# Substitutions in a minibinder against Alicyclobacillus RelE/StbE

The starting design was a 91-residue helical minibinder, and its target was the mRNA interferase RelE/StbE from Alicyclobacillus, or possibly one domain of it. All structures and binding outcomes here were predicted, and none was checked by experiment.

Target sequence: MSDLIERLNQTLSEYGVEVRFSRRANQDFKSYGKGEKINILAMLTLQAKKGPLLKPDGNGTPLHKELAGFAKIKHKDLSLRIVYRPRQNNGRVIMEVIAIGPRDKDEVYRMAVRRLIEFFGEMDK

Starting design: QKEEDKKEDELFKKLAKLADSLSKPEAIDALKAFAKKSNGDPVDQFLILLLIIQFLGKKMSKDEIIELVEEVFPNGSKPRIEFVKAFLDEQ

The two are predicted to dock like this:
Amino acid sequence: MSDLIERLNQTLSEYGVEVRFSRRANQDFKSYGKGEKINILAMLTLQAKKGPLLKPDGNGTPLHKELAGFAKIKHKDLSLRIVYRPRQNNGRVIMEVIAIGPRDKDEVYRMAVRRLIEFFGEMDK
Amino acid sequence: QKEEDKKEDELFKKLAKLADSLSKPEAIDALKAFAKKSNGDPVDQFLILLLIIQFLGKKMSKDEIIELVEEVFPNGSKPRIEFVKAFLDEQ
Repeated sequence: MSDLIERLNQTLSEYGVEVRFSRRANQDFKSYGKGEKINILAMLTLQAKKGPLLKPDGNGTPLHKELAGFAKIKHKDLSLRIVYRPRQNNGRVIMEVIAIGPRDKDEVYRMAVRRLIEFFGEMDK
Repeated sequence: QKEEDKKEDELFKKLAKLADSLSKPEAIDALKAFAKKSNGDPVDQFLILLLIIQFLGKKMSKDEIIELVEEVFPNGSKPRIEFVKAFLDEQ
């Protein structure tokens, strides 16, 4: 897990939130340049402050079908979308990120669906 | 709480646009004003740190960014400086 995500989690701990990247999501993050990495960190930070549980319990916009239980983060002015699954653990919320990808043609959601089996095997241990 | 969250989203967008269009001194003044208004909220302060890195990394050296962080966060600069170093070194 990136040192940047560990430092983000130091900030988020005061909100009772932790961000975890799957292996595939970490590869996504590492593939982006400086500006995109900053945007990803800002998107995760804002979502954590708003409350990452699915609506109506938090501010997570729910996805459906194969991605039931997952949420999306998007901004109209940003080119990236983030898909994560919120989990409660011992009074904390964990944002388990499965995919980071471009907004075009709903690509990030197809990426997330393709990763589901691996993701569950990794996160549900 | 939703109205405050919406205000923070719009403020981040405005600061990013201002950073692209402002001279360095005006952008620095805006960042300092935002830091004072954040009143110590850790999310707002982290967002300000991200804006310092994003907006000024093209216009400033690593040492100049560190000096700006010390100026904007005089009482809590050390962990923020460590984040800046980690971010710039990972690039």

The binder sat with helices 1, 3 and 5 against a mostly helical surface. Helix 3 laid Val43, Phe46, Leu47, Leu50 and Ile53 across a patch that included target Ile38, Leu41, Ala42, Thr45 and Leu46. On one side, acidic binder residues paired with target Lys49 and Lys50. On the other, Phe83 and Phe87 of helix 5 covered target Leu4. This design was the first baseline.

## Design 1

With p.Glu82Asp, predicted binding was essentially unchanged, and the baseline stayed. Glu82 in helix 5 had formed a salt bridge with target Arg7, which the shorter aspartate hardly reached. Binder Asp9 also gained a hydrogen bond to target His75, so the lost bridge was perhaps either minor or offset.

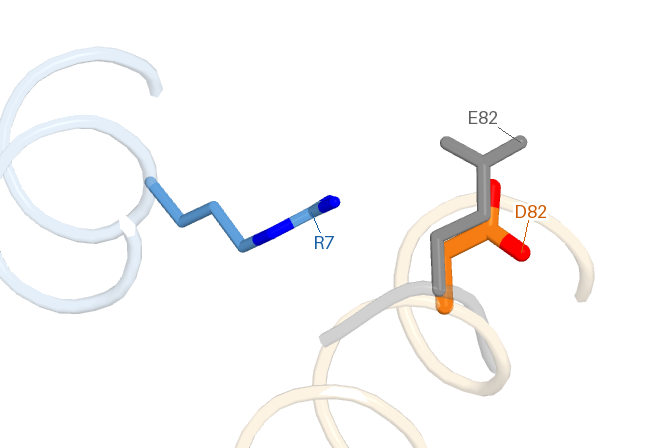
The p.Glu82Asp substitution beside target Arg7, with the old side chain gray, the new one orange and the target residue blue. Each close-up shows one of several predicted models, with close polar atoms joined by dashes; the text follows the consensus of the predictions, so the two can differ.

## Design 2

The combination p.Asp44Pro/p.Leu50Asp/p.Phe87Leu was far less likely to bind, by the model, and was dropped. No reliable pose emerged. In the baseline, Asp44 had paired with target Lys49, Leu50 had rested on target Ile38, Leu41 and Ala42, and Phe87 had met target Leu4, Lys34, Lys37 and Ile38. Proline in helix 3, a charge on the nonpolar patch and loss of the ring could each have contributed.

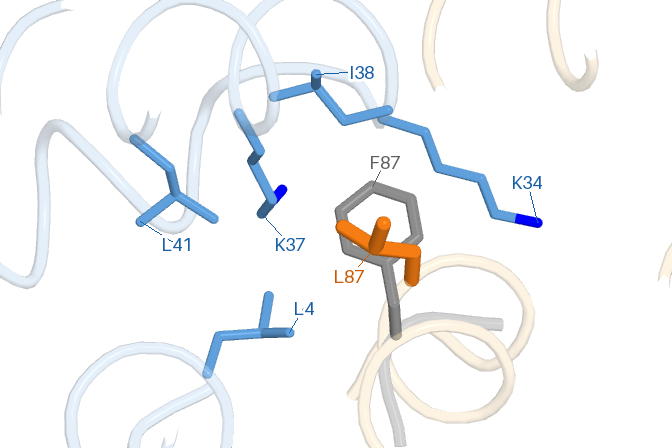
The p.Phe87Leu site with target Leu4, Lys34, Lys37, Ile38 and Leu41.

## Design 3

The substitution p.Lys13Phe made predicted binding much stronger and gave a new baseline. Lys13 in helix 1 had paired with target Asp77 but lay near the like charge of target Lys76. Phenylalanine instead nestled against target Ala42, Leu46, His75 and Leu78, and binder Asp9 also reached target Leu46. Covering this largely nonpolar surface and removing the repulsion probably outweighed the lost salt bridge.

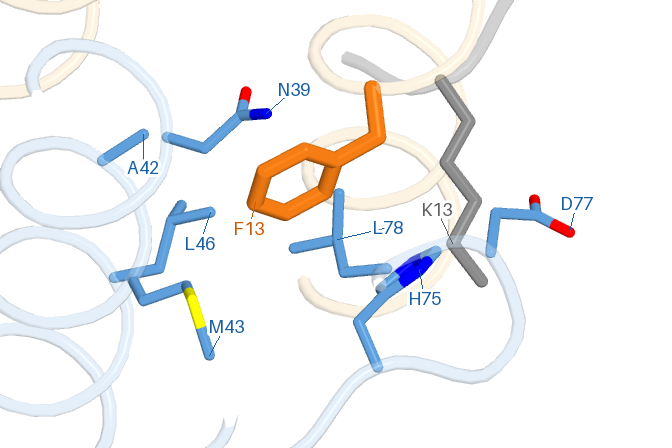
The p.Lys13Phe site among target Ala42, Leu46, His75, Asp77 and Leu78.

## Design 4

Predicted affinity was lower for p.Gln54Leu/p.Phe87Ala, which was not kept. Leu54 in helix 3 retained the contact with target Ile38 and added Gly35. Ala87 only grazed target Leu4 and Lys34, although binder Leu88 gained a backbone hydrogen bond to that lysine. The missing ring seemed the likelier cause, but neither substitution was tested alone.

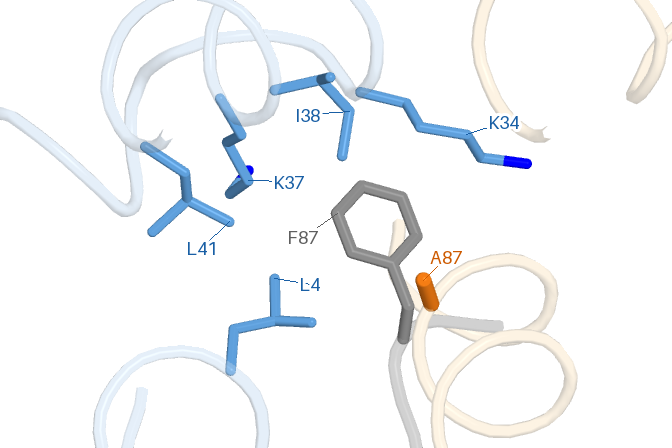
The p.Phe87Ala site with target Leu4, Lys34, Lys37, Ile38 and Leu41.

## Design 5

The pair p.Asp9Glu/p.Asp44Ala was computed to be favorable and entered the baseline. The longer Glu9 in helix 1 kept the contact with target Leu46 and the salt bridge to Lys50, and added His75. Ala44 gave up the bridge to target Lys49, but binder Asp5 formed one instead. Binder Leu50 lost target Ile38. Extra reach or less crowding of acids around target Lys49 could have explained the gain.

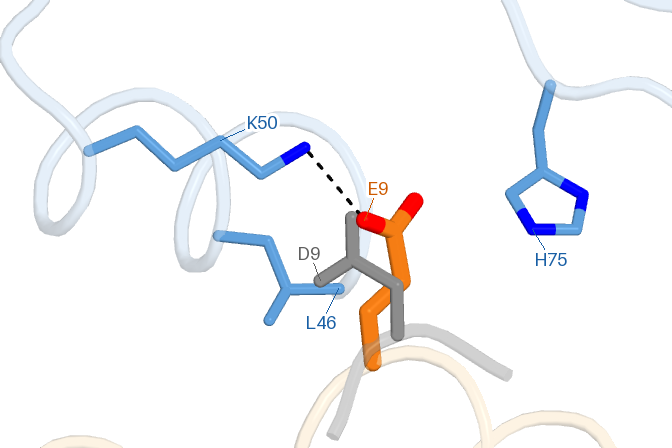
The p.Asp9Glu site beside target Leu46, Lys50 and His75.

## Design 6

After p.Asp41Leu/p.Phe83Arg/p.Phe87Asp, predicted binding was much weaker, and the baseline stood. The binder's loop residue 41 lost its hydrogen bond to target Tyr15 and its salt bridge to Lys49. In helix 5, aromatic packing gave way to an Arg83 that scarcely met target Asp3 and an Asp87 close to that same acid. The pose shifted, plausibly because both flanks had lost their hold.

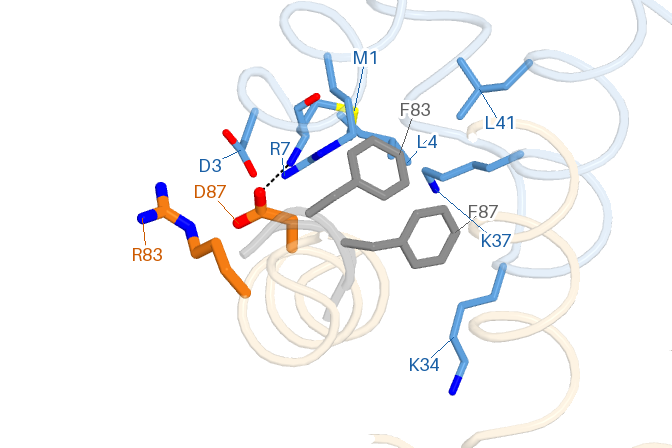
The p.Phe83Arg/p.Phe87Asp sites near target Asp3, Leu4, Arg7, Lys34 and Lys37.

## Design 7

On its own, p.Leu47Tyr sharply reduced predicted binding and was discarded. Leu47 in helix 3 had lain against target Ala42 and Leu46, whereas tyrosine met Thr45 and Leu46. The large ring with its polar hydroxyl probably fitted this nonpolar spot poorly.

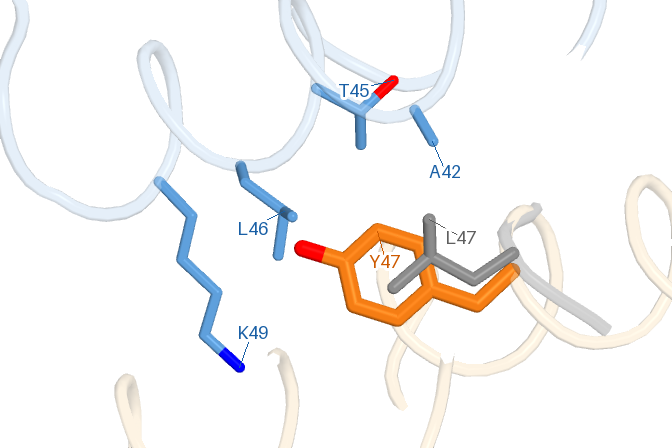
The p.Leu47Tyr site with target Ala42, Thr45, Leu46 and Lys49.

## Design 8

The set p.Leu50Ile/p.Leu56Ala/p.Phe83Leu was computed to be strongly unfavorable and was not carried forward. Ile50 traded target Leu41 for Ile38 while keeping Ala42. Ala56 lost a faint contact with target Lys34, and Leu83 held target Arg7 but lost Leu4. Altered branching at binder position 50 and thinner packing from helix 5 were both possible causes.

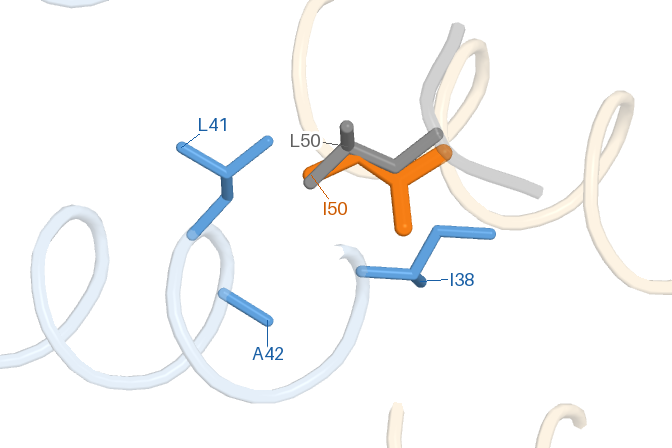
The p.Leu50Ile site with target Ile38, Leu41 and Ala42.

## Design 9

With p.Asp41Asn/p.Leu47Tyr/p.Ile53Gln, the binder was much less likely to bind, by the model, so the baseline remained. It could not be placed with confidence. Tyr47 had already been costly alone. Removing the charge that paired with target Lys49, and putting a polar amide where Ile53 had met target Ile38, may have added to that cost.

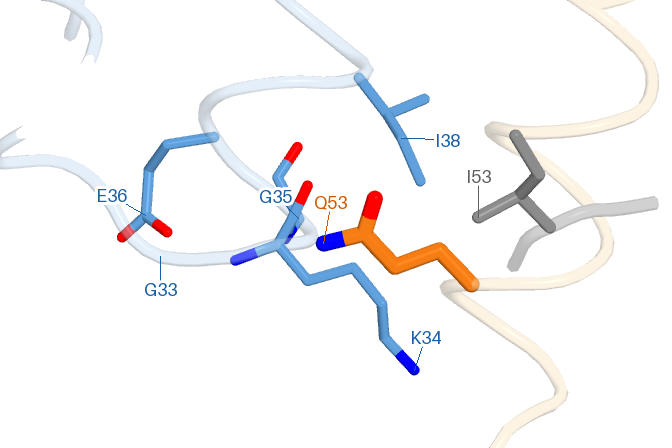
The p.Ile53Gln site near target Lys34, Gly35 and Ile38, with the variant overlaid on the baseline pose.

## Design 10

Predicted affinity was far lower with p.Leu50Phe, which was set aside. The ring kept leucine's contacts with target Leu41 and Ala42 and added Ile38, while binder Gln54 gained a hydrogen bond to target Asn39. However, binder Phe46 came away from target Thr45. The added bulk may have disturbed the seating of helix 3.

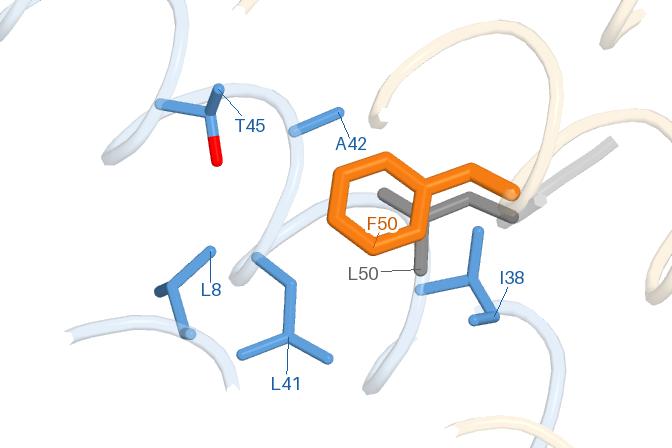
The p.Leu50Phe site with target Leu8, Ile38, Leu41, Ala42 and Thr45.

## Design 11

The combination p.Asp5Gly/p.Phe46Leu/p.Glu90Asp left predicted binding about level and was not adopted. Gly5 lost the salt bridge to target Lys49, but binder Glu4 supplied another, and binder Gln1 met target Tyr15 and Lys49. Binder Leu46 kept target Thr11 and Thr45 but lost Leu8. Asp90 let go of target Ser2 and Leu4, and binder Phe83 lost target Arg7. The new N-terminal contacts may have balanced these losses.

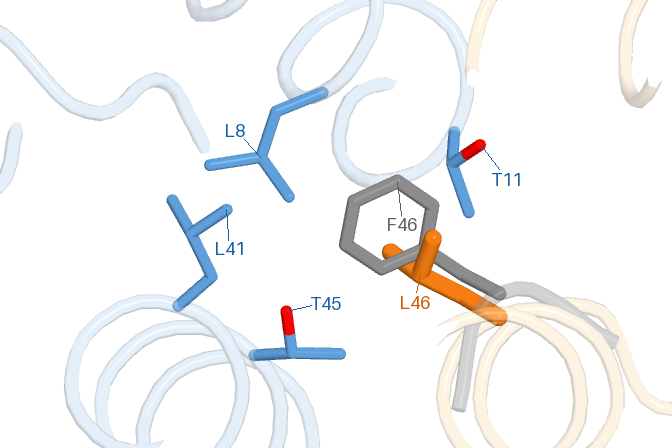
The p.Phe46Leu site with target Leu8, Thr11, Leu41 and Thr45.

## Design 12

For p.Leu50Met, predicted binding was much weaker, so leucine stayed. Methionine touched target Ile38 and Leu41 but no longer Ala42. Nonpolar character was apparently insufficient here without leucine's shape.

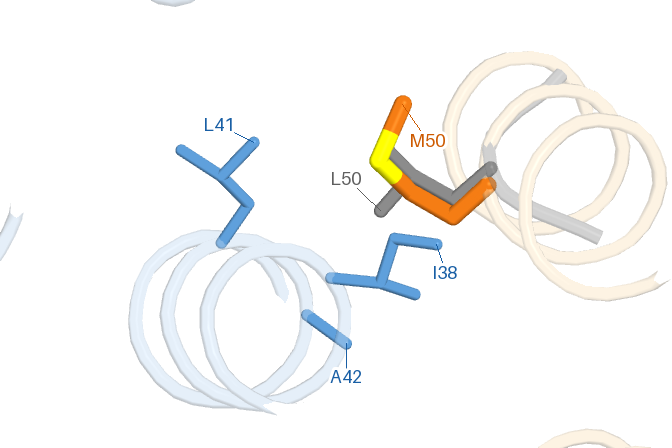
The p.Leu50Met site with target Ile38, Leu41 and Ala42.

## Design 13

The set p.Glu8Leu/p.Asp20Lys/p.Asp41Glu improved predicted binding and became the baseline. In helix 1, binder Leu8 replaced a salt bridge to target Lys49 with packing against Leu46 and Lys49. Binder Glu41 kept the hydrogen bond to target Tyr15 and likewise lay along Lys49 instead of pairing with it. Binder position 20 had no lasting contact before or after. Binder Pro42 lost target Glu14, and binder Phe46 lost target Thr11. Covering the hydrocarbon stem of target Lys49 may have helped, though no substitution was isolated.

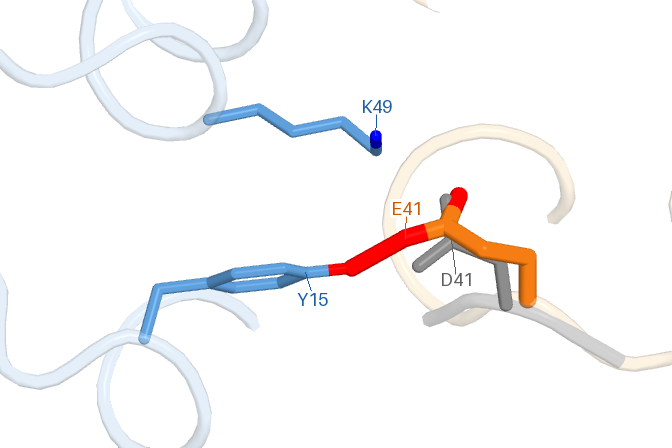
The p.Asp41Glu site beside target Tyr15 and Lys49.

## Design 14

Predicted affinity hardly moved with p.Asp5Gly/p.Gln54Asp/p.Val72Asn, and the baseline was retained. Gly5 largely released target Lys49 and Lys50, while binder Gln1 and Glu4 again engaged Lys49, perhaps compensating. Binder Leu8 lost target Leu46. Asp54 still touched target Ile38, and position 72 in helix 4 stayed outside the interface.

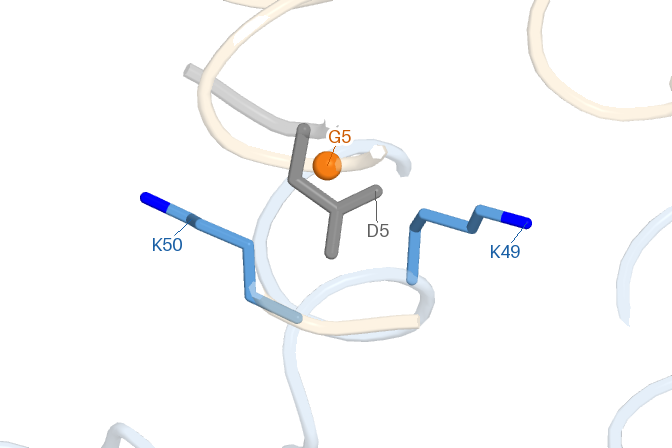
The p.Asp5Gly site beside target Lys49 and Lys50.

## Design 15

The substitutions p.Leu47Met/p.Leu50Gln/p.Gly57Glu were together computed to be highly unfavorable and were dropped. Met47 lost target Ala42 and Leu46. Gln50 left target Leu41 and Ala42 for Ile38, with hydrogen bonds to Asn39 and the Gly35 backbone, and Glu57 paired with target Lys34. Helix 1 contacts also rearranged, with binder Leu8 losing target Leu46 and Lys49. The new polar bonds apparently could not replace the central nonpolar packing.

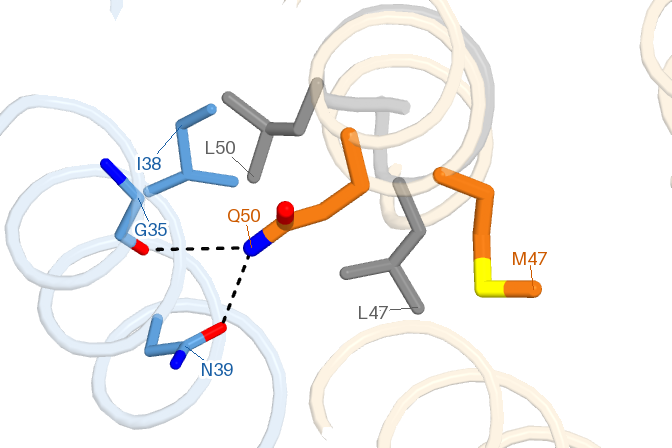
The p.Leu47Met/p.Leu50Gln sites with target Gly35, Ile38 and Asn39, with the baseline binder overlaid on the new pose.

## Design 16

Repeated on the updated baseline, p.Leu50Phe again greatly reduced predicted binding and was rejected. The ring added target Ile38 to Leu41 and Ala42, and binder Phe13, Phe46 and Ile53 gained contacts too. Yet Phe46 once more lost target Thr45, consistent with a ring too bulky for helix 3 to sit well.

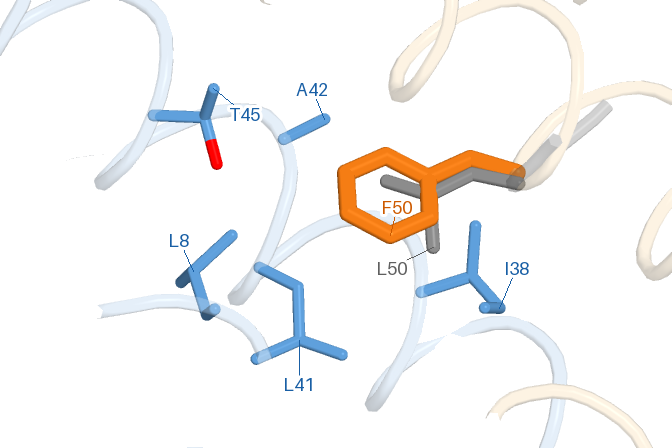
The p.Leu50Phe site among target Leu8, Ile38, Leu41, Ala42 and Thr45.

## The final design and what the predictions favored

Design 13 was the best overall, with predicted binding far stronger than at the start. It carried p.Glu8Leu/p.Asp9Glu/p.Lys13Phe/p.Asp20Lys/p.Asp41Glu/p.Asp44Ala.

Final design: QKEEDKKLEELFFKLAKLAKSLSKPEAIDALKAFAKKSNGEPVAQFLILLLIIQFLGKKMSKDEIIELVEEVFPNGSKPRIEFVKAFLDEQ

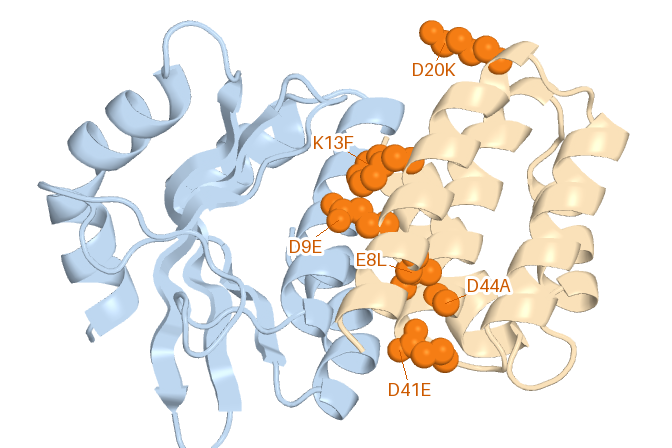
The final complex, with the target pale blue, the binder pale orange and the side chains that differ from the start as orange spheres.

The predictions favored a closely fitted nonpolar center, with binder Leu47 and Leu50 over target Leu41, Ala42 and Leu46. Tyrosine at 47 and phenylalanine or methionine at 50 were each very costly alone, and designs with a polar residue at 50 also fared badly. The clearest single gain was phenylalanine at binder position 13, which ended against target His75 and Leu78. Binder Phe83 and Phe87 appeared worth keeping over target Leu4, although they were changed only in combinations.

Around target Lys49 and Lys50, the favored design mixed acids with nonpolar packing: Glu9 for a salt bridge, Glu41 for a hydrogen bond to target Tyr15, and binder Leu8 against target Leu46 and Lys49. These too arrived only in groups. Binder positions 5, 46, 54, 82 and 90 tolerated some change. Overall, the predictions favored covering nonpolar surface beside helix 1 and avoiding extra bulk or polarity at the two central leucines, even where it brought new contacts.